Researcher: The target is a DUF5615 domain-containing protein from Cytophagia, possibly just one domain of it: MKLLLDENVDVRFKFRFENTIHEVFTVRDMEWNGIKNGKLLQLAAEKGFNAFLCVDKNLPYQQNLTTLALPVIVLNVHRNVLPSLKQLLPDLLVLLNQTLKNQVYIVG

The starting binder is a nanobody: QVQLVESGGGSVQPGESLRLSCQASGRISDFATVAWYRQAPGKQRELVARITSDGSTEYGDSAWGRFTISRDNTRNTVYLQMTSLNVEDTAVYYCNGFRNVDRIFGILRVYWGRGTQVTVSS

The predicted pose of the binder on its target:
Amino acid sequence: MKLLLDENVDVRFKFRFENTIHEVFTVRDMEWNGIKNGKLLQLAAEKGFNAFLCVDKNLPYQQNLTTLALPVIVLNVHRNVLPSLKQLLPDLLVLLNQTLKNQVYIVG
Amino acid sequence: QVQLVESGGGSVQPGESLRLSCQASGRISDFATVAWYRQAPGKQRELVARITSDGSTEYGDSAWGRFTISRDNTRNTVYLQMTSLNVEDTAVYYCNGFRNVDRIFGILRVYWGRGTQVTVSS
């Protein structure tokens, strides 16, 4: 999959996908900082992204979920730090091996 | 706080059978899907069987013809009946579920059990 990490996800998390088939980019890598979430998801879909990964638990409630442009995965961690994100990686990788609907998935 | 708890693992000899149980502390009917995955030492987690809320099933290549997944909503349990076990089936077996947390907005939460060990050895 081609994955977009939200700016608030620790950038070092993308390197945990090195030995996988997934290509991972950050919002910063794309120079999309400051783009509003609805527009951001639309742009990501247009650029061939397959999912958006974030840590913002409120993001699903800020979206028009009837028109979600791509799957949104919320990484539900108590602390937004690399060790906590790494603990979700096995569960996340299993989820990513499935065809995802344009829905919100909460991991963790 | 919803949890998935596996049980029924153990040590058996080749050719024997085991039945694994995955029990939800909430209602199992709230799950859009429930699945069994397994992970052998040094391998990635792989799908064994999946059951959807409408009763549709899917099986991984290694499980086809030997394993049966079923759901019992009255017991809040999903079962994996394993037959003709061999040493390659030795793994930790994990229960996985996608729970509807908001059916109106289509929000799913992913749950994993802690796993149950199955060991097949002669």
């Amino acid at each position: 999959m081609k994955l977009l990490l939200d700016e608030n996800v620790d950038v070092r998390f993308k390197f945990r996908f090195e030995n996988t088939i997934h290509e991972v980019f950050t919002v910063r890598d794309m120079e999309w900082n400051g783009i509003k979430n609805g527009k951001l998801l639309q742009l990501a879909a247009e650029k061939g992204f397959n999912a958006f990964l974030c840590v913002d638990k409120n993001l699903p409630y800020q979206q028009n979920l009837t028109t979600l442009a791509l799957p949104v995965i919320v990484l539900n961690v108590h602390r937004n730090v690399l060790p906590s994100l790494k603990q979700l990686l096995p569960d996340l990788l299993v989820l990513l091996n499935q065809t995802l609907k344009n829905q919100v998935y909460i991991v963790g | 706080q919803v949890q998935l708890v596996e049980s029924g693992g153990g040590s058996v000899q080749p050719g024997e059978s085991l039945r694994l149980s995955c029990q939800a502390s909430g209602r199992i009917s709230d799950f859009a899907t429930v699945a069994w995955y397994r992970q052998a030492p040094g391998k990635q987690r792989e799908l064994v069987a999946r059951i959807t809320s409408d009763g549709s099933t899917e099986y991984g290549d290694s499980a086809w013809g030997r394993f049966t997944i079923s759901r019992d909503n009255t017991r809040n349990t999903v079962y994996l009946q394993m037959t003709s076990l061999n040493v390659e089936d030795t793994a930790v077996y994990y229960c996985n579920g996608f729970r509807n947390v908001d059916r109106i907005f289509g929000i799913l939460r992913v749950y994993w059990g802690r796993g149950t060990q199955v060991t097949v050895s002669s």

Which site are we looking at?

Modeller: It includes the target's strand from Val104 to Val107, helix residues Pro60, Tyr61, Asp91, Val94 and Leu95, and loop residues Leu65, Asn76, Gln98, Gln103 and Gly108. Numbering runs sequentially along each chain, with no antibody scheme. Every structure and outcome here comes from prediction, and none is confirmed by experiment. Each variant is compared with the baseline, the best design so far. That is initially the starting nanobody, which the model cannot place reliably on the target.

Researcher: What does Phe98Asp do, in the binder's CDR3?

Modeller: Phe98 has no dependable contacts to describe, since the starting pose is uncertain. The variant ranks worse and is dropped. Its pose is uncertain too, so contacts cannot explain the result, though trading a hydrophobic ring for a charge may be unfavorable here.

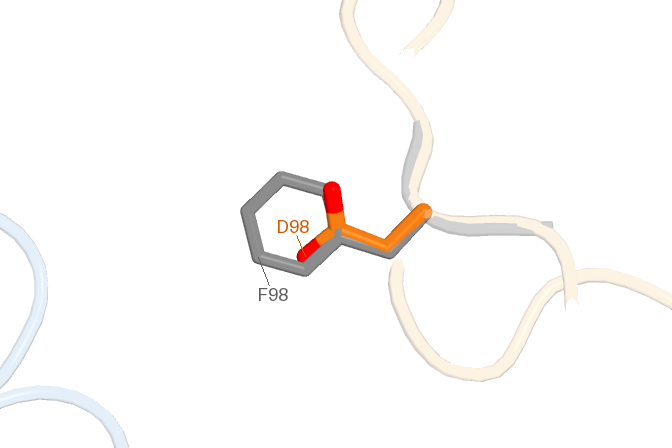
Phe98Asp, with the old binder laid onto the new pose and no target residue close enough to draw; close-ups show old side chains in gray, new ones in orange and target residues in blue. Dashes in these pictures mark polar contacts in a single prediction; the text follows the consensus of the predictions, so the two can differ.

Researcher: And Ile104Arg, also in CDR3?

Modeller: Ile104 likewise has no reliably modelled partners. The swap is predicted to improve binding and joins the baseline. Arg104 makes no consistent contact with the target, so any benefit is presumably indirect, perhaps through the loop's shape or charge.

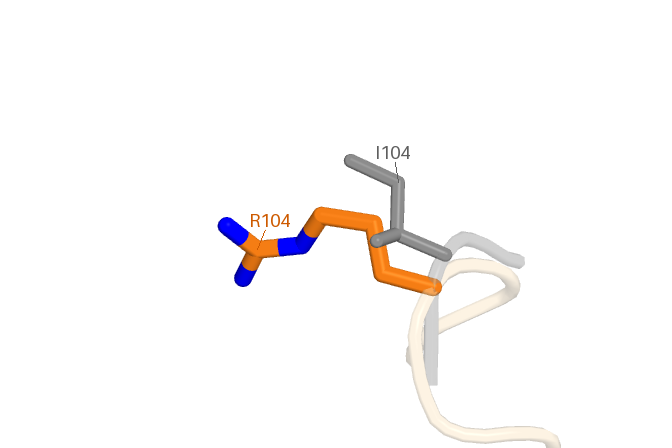
Ile104Arg, with no target residue near enough to appear.

Researcher: What about adding a hydroxyl to CDR3 with Phe105Tyr?

Modeller: In the new baseline, Phe105 rests against the target's Leu65. Computed binding is about the same, so Phe105 stays. Tyrosine touches the same leucine, which suggests that the ring supplies the contact and the hydroxyl adds little.

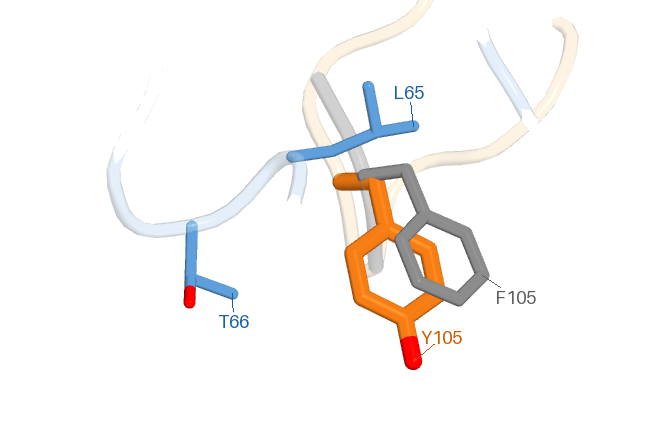
Phe105Tyr beside the target's Leu65 and Thr66.

Researcher: How does Arg50Tyr fare in CDR2?

Modeller: Arg50 only grazes the target's Gln98. The variant is less likely to bind, by the model, and is set aside. It has no settled pose. A flexible, charged side chain may suit this polar neighbor better than a rigid ring, but so faint a contact is thin evidence.

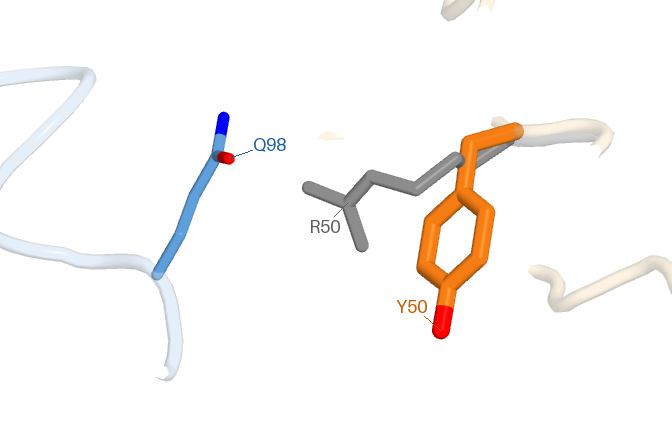
Arg50Tyr near the target's Gln98.

Researcher: Back in CDR3, what happens with Arg104Tyr?

Modeller: Arg104 has no regular partner on the target. Computed binding goes down, and arginine stays. Tyrosine finds no partner either, so contacts leave this unexplained. Arginine outranks both isoleucine and tyrosine here, hinting that charge or exposure to water matters.

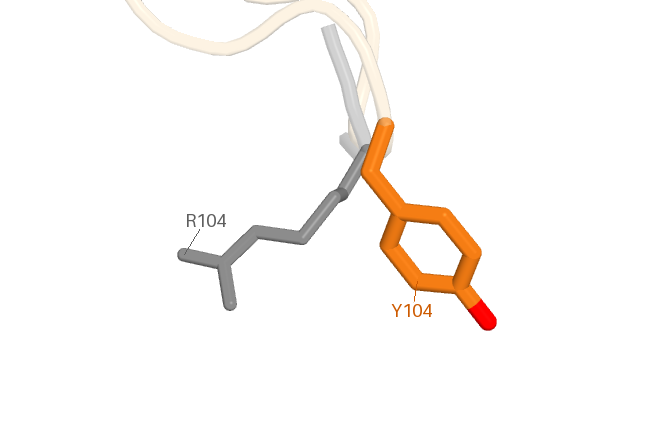
Arg104Tyr, with no target residue within drawing range.

Researcher: What about Leu108Trp, further along CDR3?

Modeller: The binder's Leu108 forms backbone-to-backbone hydrogen bonds with the target's Val104 and Ile106, as paired beta strands do, and lies against the target's Tyr105. The swap is predicted to destabilize the complex greatly and is discarded. The model can no longer place the binder with confidence. Tryptophan's broad ring system may fit poorly beside the paired backbones.

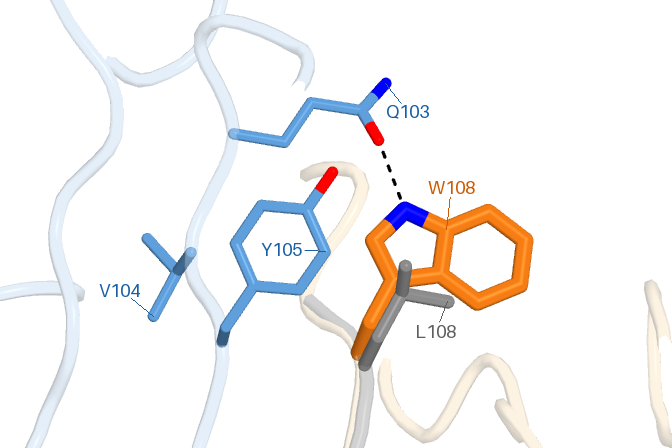
Leu108Trp with the target's Gln103, Val104 and Tyr105.

Researcher: And its CDR3 neighbor, with Arg109Tyr?

Modeller: Arg109 leans on the target's Ile106 and hydrogen-bonds to the backbone of Gly108, at the end of the target chain. This variant ranks worse, so Arg109 remains. Tyrosine keeps the contact with Ile106 but loses the hydrogen bond, which probably accounts for the decline.

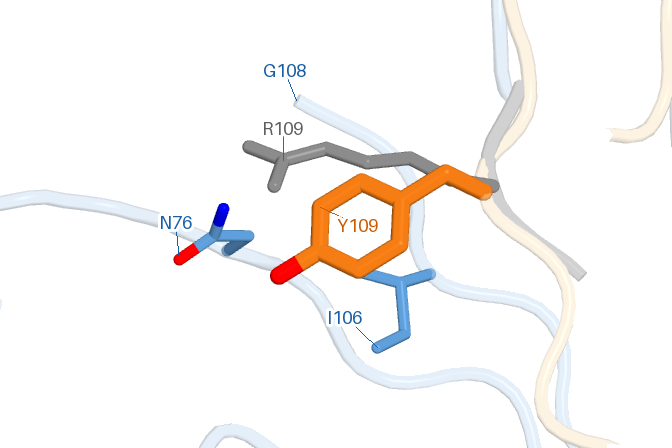
Arg109Tyr with the target's Asn76, Ile106 and Gly108.

Researcher: What does Leu108Met give?

Modeller: This is again the leucine that pairs with the target strand and touches its Tyr105. The swap is predicted to impair binding and is not kept. The pose becomes uncertain. Methionine is hydrophobic and similar in size, but unbranched and more flexible, so leucine's particular shape seems to count.

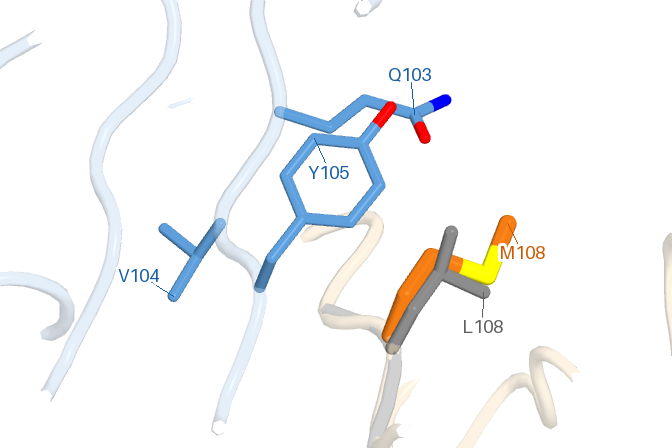
Leu108Met alongside the target's Gln103, Val104 and Tyr105.

Researcher: How about Gly55Leu in CDR2?

Modeller: Gly55 makes no persistent contact with the target. The variant ranks about level with the baseline, which keeps its glycine. Leucine makes no lasting contact either, so the added hydrophobic surface apparently has nothing to bury itself against.

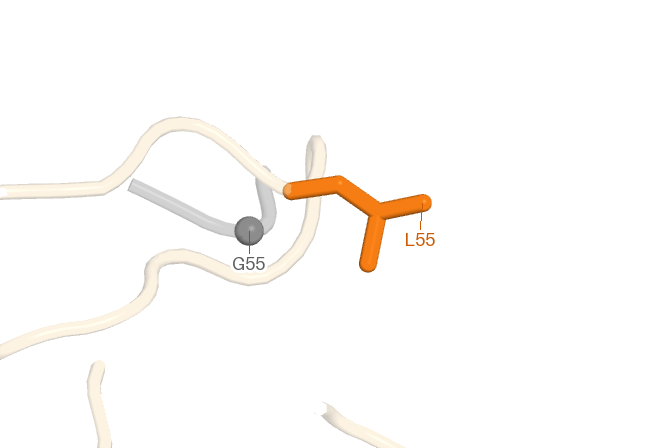
Gly55Leu, with no target residue close enough to show.

Researcher: What happens with Ile107Phe in CDR3?

Modeller: The binder's Ile107 nestles among the target's Tyr61, Leu65, Val104 and Ile106, a hydrophobic patch. Computed binding goes down, and isoleucine is retained. The variant lacks a reliable pose. Phenylalanine has suitable chemistry for such a patch, so its larger, flat shape is the likelier problem.

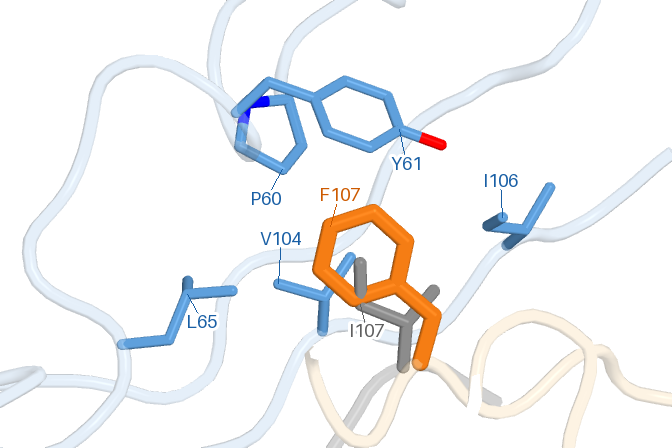
Ile107Phe among the target's Pro60, Tyr61, Leu65, Val104 and Ile106.

Researcher: And Arg109Asn?

Modeller: Arg109, as before, touches the target's Ile106 and bonds to the Gly108 backbone. The variant is far less likely to bind, by the model, and is dropped. No dependable pose remains. Asparagine can form hydrogen bonds, but it is uncharged and probably too short to span both sites, whereas tyrosine at least keeps the Ile106 contact.

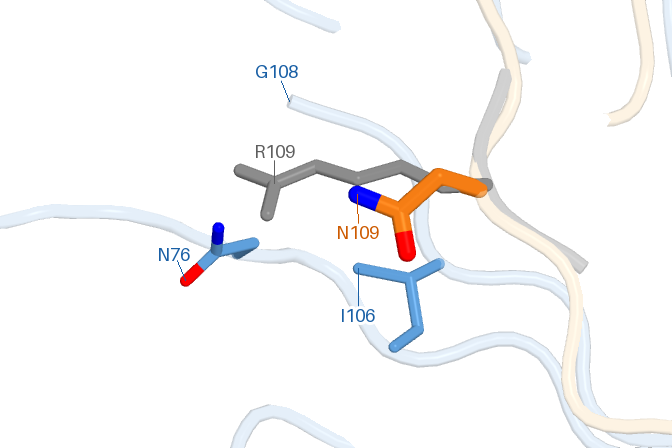
Arg109Asn near the target's Asn76, Ile106 and Gly108.

Researcher: What does Thr33Gln do in CDR1?

Modeller: Thr33 has no stable contact with the target. The swap is predicted to improve binding greatly, and the baseline now carries it alongside Arg104. Gln33 hydrogen-bonds to the target's Gln98. The longer side chain probably bridges a gap that threonine cannot, and its amide can both donate and accept hydrogen bonds with the target's amide.

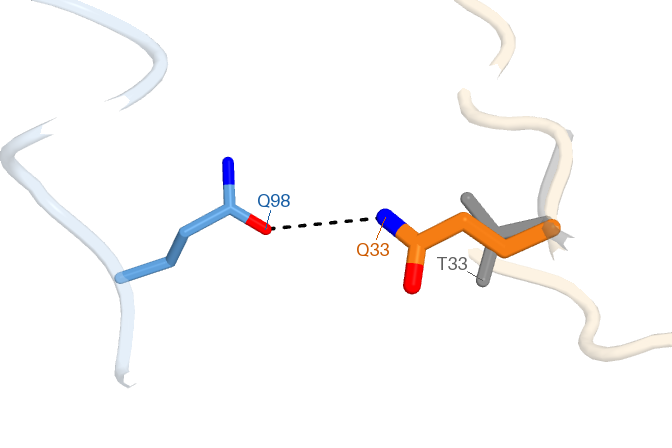
Thr33Gln with the target's Gln98.

Researcher: On that baseline, what about Ile107Leu?

Modeller: Ile107 now sits against the target's Tyr61, Val104 and Ile106. The variant ranks far worse and is discarded. Its placement on the target is unresolved. Leucine has the same atoms as isoleucine but branches farther from the backbone. Isoleucine's branching may fit the patch more closely, and it also favors the extended shape that strand pairing needs.

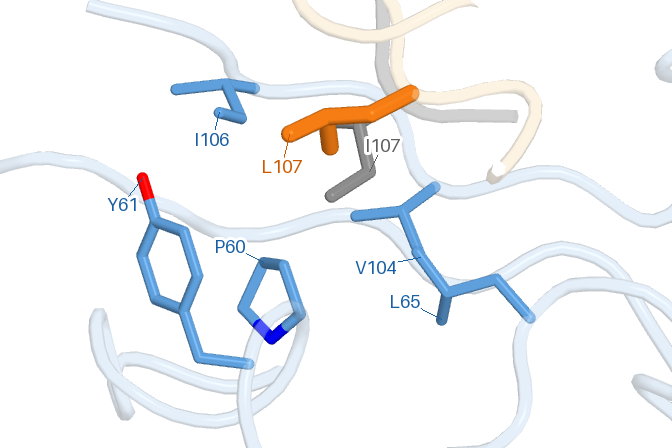
Ile107Leu amid the target's Pro60, Tyr61, Leu65, Val104 and Ile106.

Researcher: How does Leu108Phe fare?

Modeller: Leu108 still pairs with the target's Val104 and Ile106 and contacts its Tyr105. Computed binding falls sharply, so leucine stays. Phenylalanine keeps all those interactions and also touches the target's Gln103, so the contacts alone do not explain the loss. Taken with tryptophan and methionine, it suggests a close preference for leucine's shape.

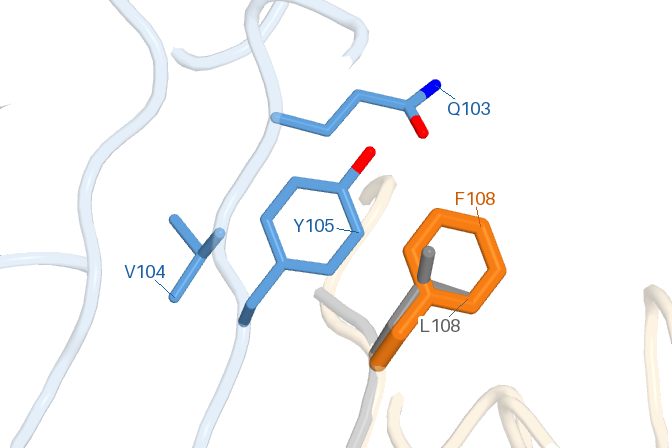
Leu108Phe next to the target's Gln103, Val104 and Tyr105.

Researcher: What about Phe98Arg in the binder?

Modeller: In this baseline, the binder's Phe98 lies against the target's Leu95, Gln98 and Tyr105. The swap is predicted to destabilize the complex severely and is rejected. The model finds no trustworthy pose. Aspartate also ranks worse here, so a charge of either sign seems unwelcome on this largely hydrophobic surface.

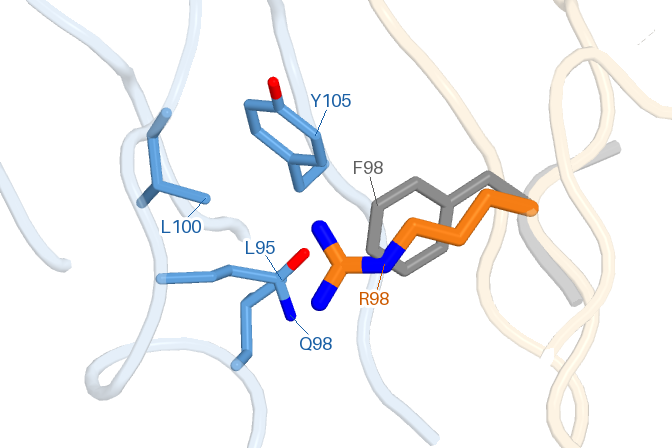
Phe98Arg, with the variant laid onto the earlier design's pose, beside the target's Leu95, Gln98, Leu100 and Tyr105.

Researcher: And Ile107Asn?

Modeller: That replaces the isoleucine lodged against the target's Tyr61, Val104 and Ile106. It is predicted to impair binding heavily, and Ile107 remains. The pose is again uncertain. A polar amide would be costly to bury among these side chains. Considering phenylalanine and leucine too, the position appears to need both hydrophobicity and a specific shape.

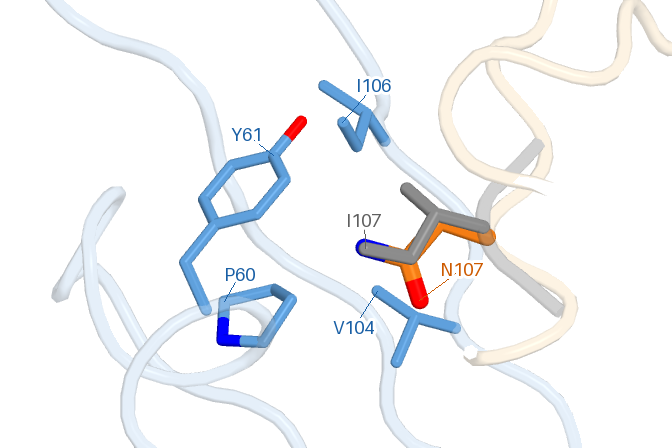
Ile107Asn with the target's Pro60, Tyr61, Val104 and Ile106.

Researcher: What does a side chain do at the preceding CDR3 position, with Gly106Leu?

Modeller: The binder's Gly106 makes a backbone hydrogen bond with the backbone of the target's Val104. The variant ranks worse and is not carried forward. Leucine keeps that bond and reaches the target's Leu65 and Thr66, while the binder's Phe105 gains a backbone hydrogen bond to the target's Gln103. Those gains do not explain a decline. Possibly the loop needs a backbone bend that glycine adopts more easily.

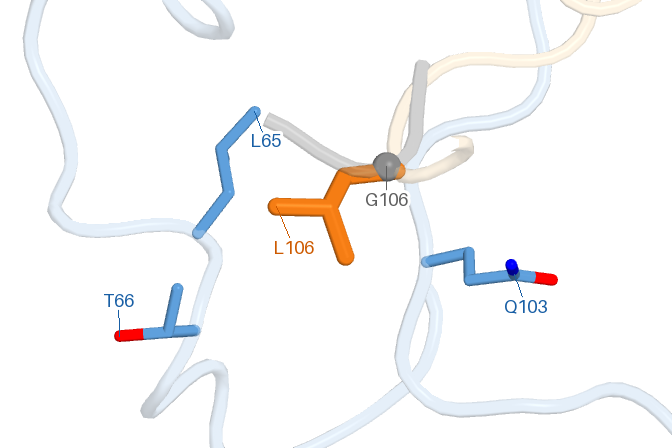
Gly106Leu with the target's Leu65, Thr66 and Gln103.

Researcher: And Gly106Tyr?

Modeller: The starting point is the same glycine, bonded to the target's Val104 backbone. This variant is less likely to bind, by the model, so glycine stays. Tyrosine also preserves the bond and touches the target's Leu65 and Thr66. Aliphatic and aromatic replacements behave alike, consistent with a need for flexibility or very small size.

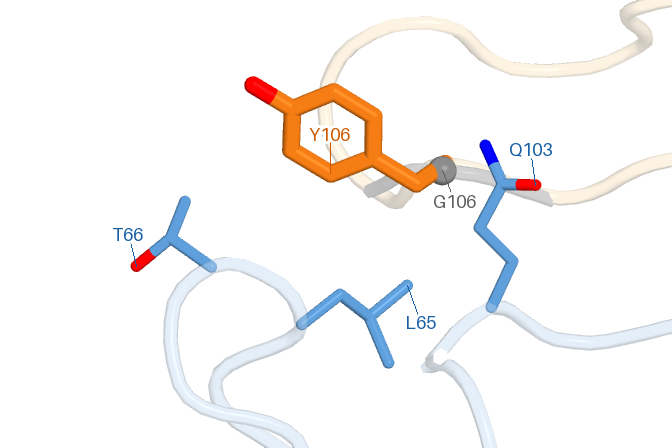
Gly106Tyr beside the target's Leu65, Thr66 and Gln103.

Researcher: What happens with Phe98Leu in the binder?

Modeller: The Phe98 ring contacts the target's Leu95, Gln98 and Tyr105. The swap is predicted to stabilize the complex and enters the baseline. Leucine touches only Tyr105. Elsewhere, the binder's Trp112 gains a hydrogen bond to the target's Asp91, and the binder's Arg50 trades a hydrogen bond with the target's Gln98 for a packing contact. A smaller side chain that is still hydrophobic, unlike aspartate or arginine, may let the surrounding interface settle better.

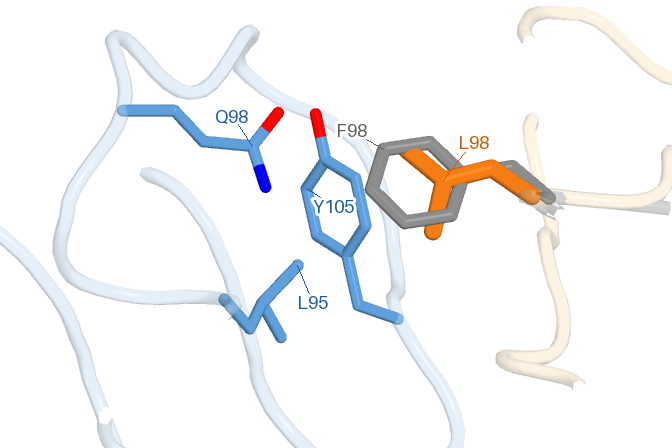
Phe98Leu with the target's Leu95, Gln98 and Tyr105.

Researcher: Which design is best overall?

Modeller: The one carrying Ile104Arg, Thr33Gln and Phe98Leu. It ranks far better than the start, and its predicted interface is confident. Its sequence is: QVQLVESGGGSVQPGESLRLSCQASGRISDFAQVAWYRQAPGKQRELVARITSDGSTEYGDSAWGRFTISRDNTRNTVYLQMTSLNVEDTAVYYCNGLRNVDRRFGILRVYWGRGTQVTVSS

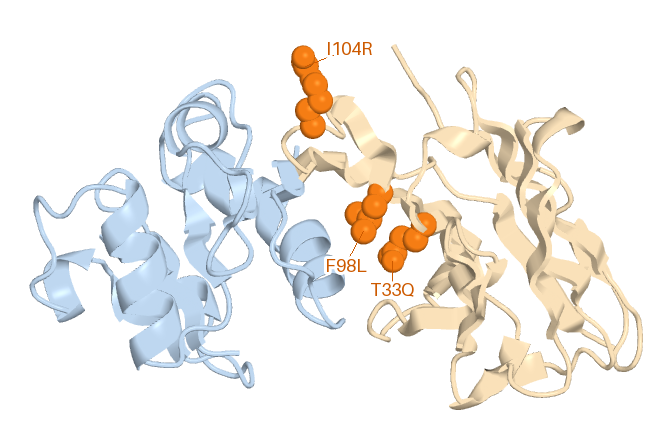
The whole final complex, with the target in pale blue, the binder in pale orange and the side chains that differ from the start as orange spheres.

Researcher: So what does this target want from a binder?

Modeller: The predictions favor a CDR3 that pairs with the target's strand, through the backbones of binder residues Gly106, Leu108 and Val110. Along that stretch they favor glycine at 106, isoleucine at 107 for the patch formed by the target's Tyr61, Val104 and Ile106, and leucine at 108 against its Tyr105. Arginine at 109 spans the target's Ile106 and Gly108, while phenylalanine and tyrosine do about equally well at 105.

Around that core, they favor a compact hydrophobic residue at binder position 98, glutamine at 33 to bond with the target's Gln98, and arginine at 50 and 104, though the role of Arg104 is unexplained. The binder's framework takes part too: Arg45 forms a salt bridge with the target's Asp91, Trp112 bonds to that aspartate, and Tyr37 and Trp112 contact the target's Val94. No swap tests those framework residues.

The predictions argue against charge at binder position 98, bulk at 106, aromatic rings at 107 and 108, a polar residue at 107, and a short side chain at 109. Even conservative swaps at 107 and 108 lower computed binding, so preserving the fit of that strand appears to matter more than adding contacts to it.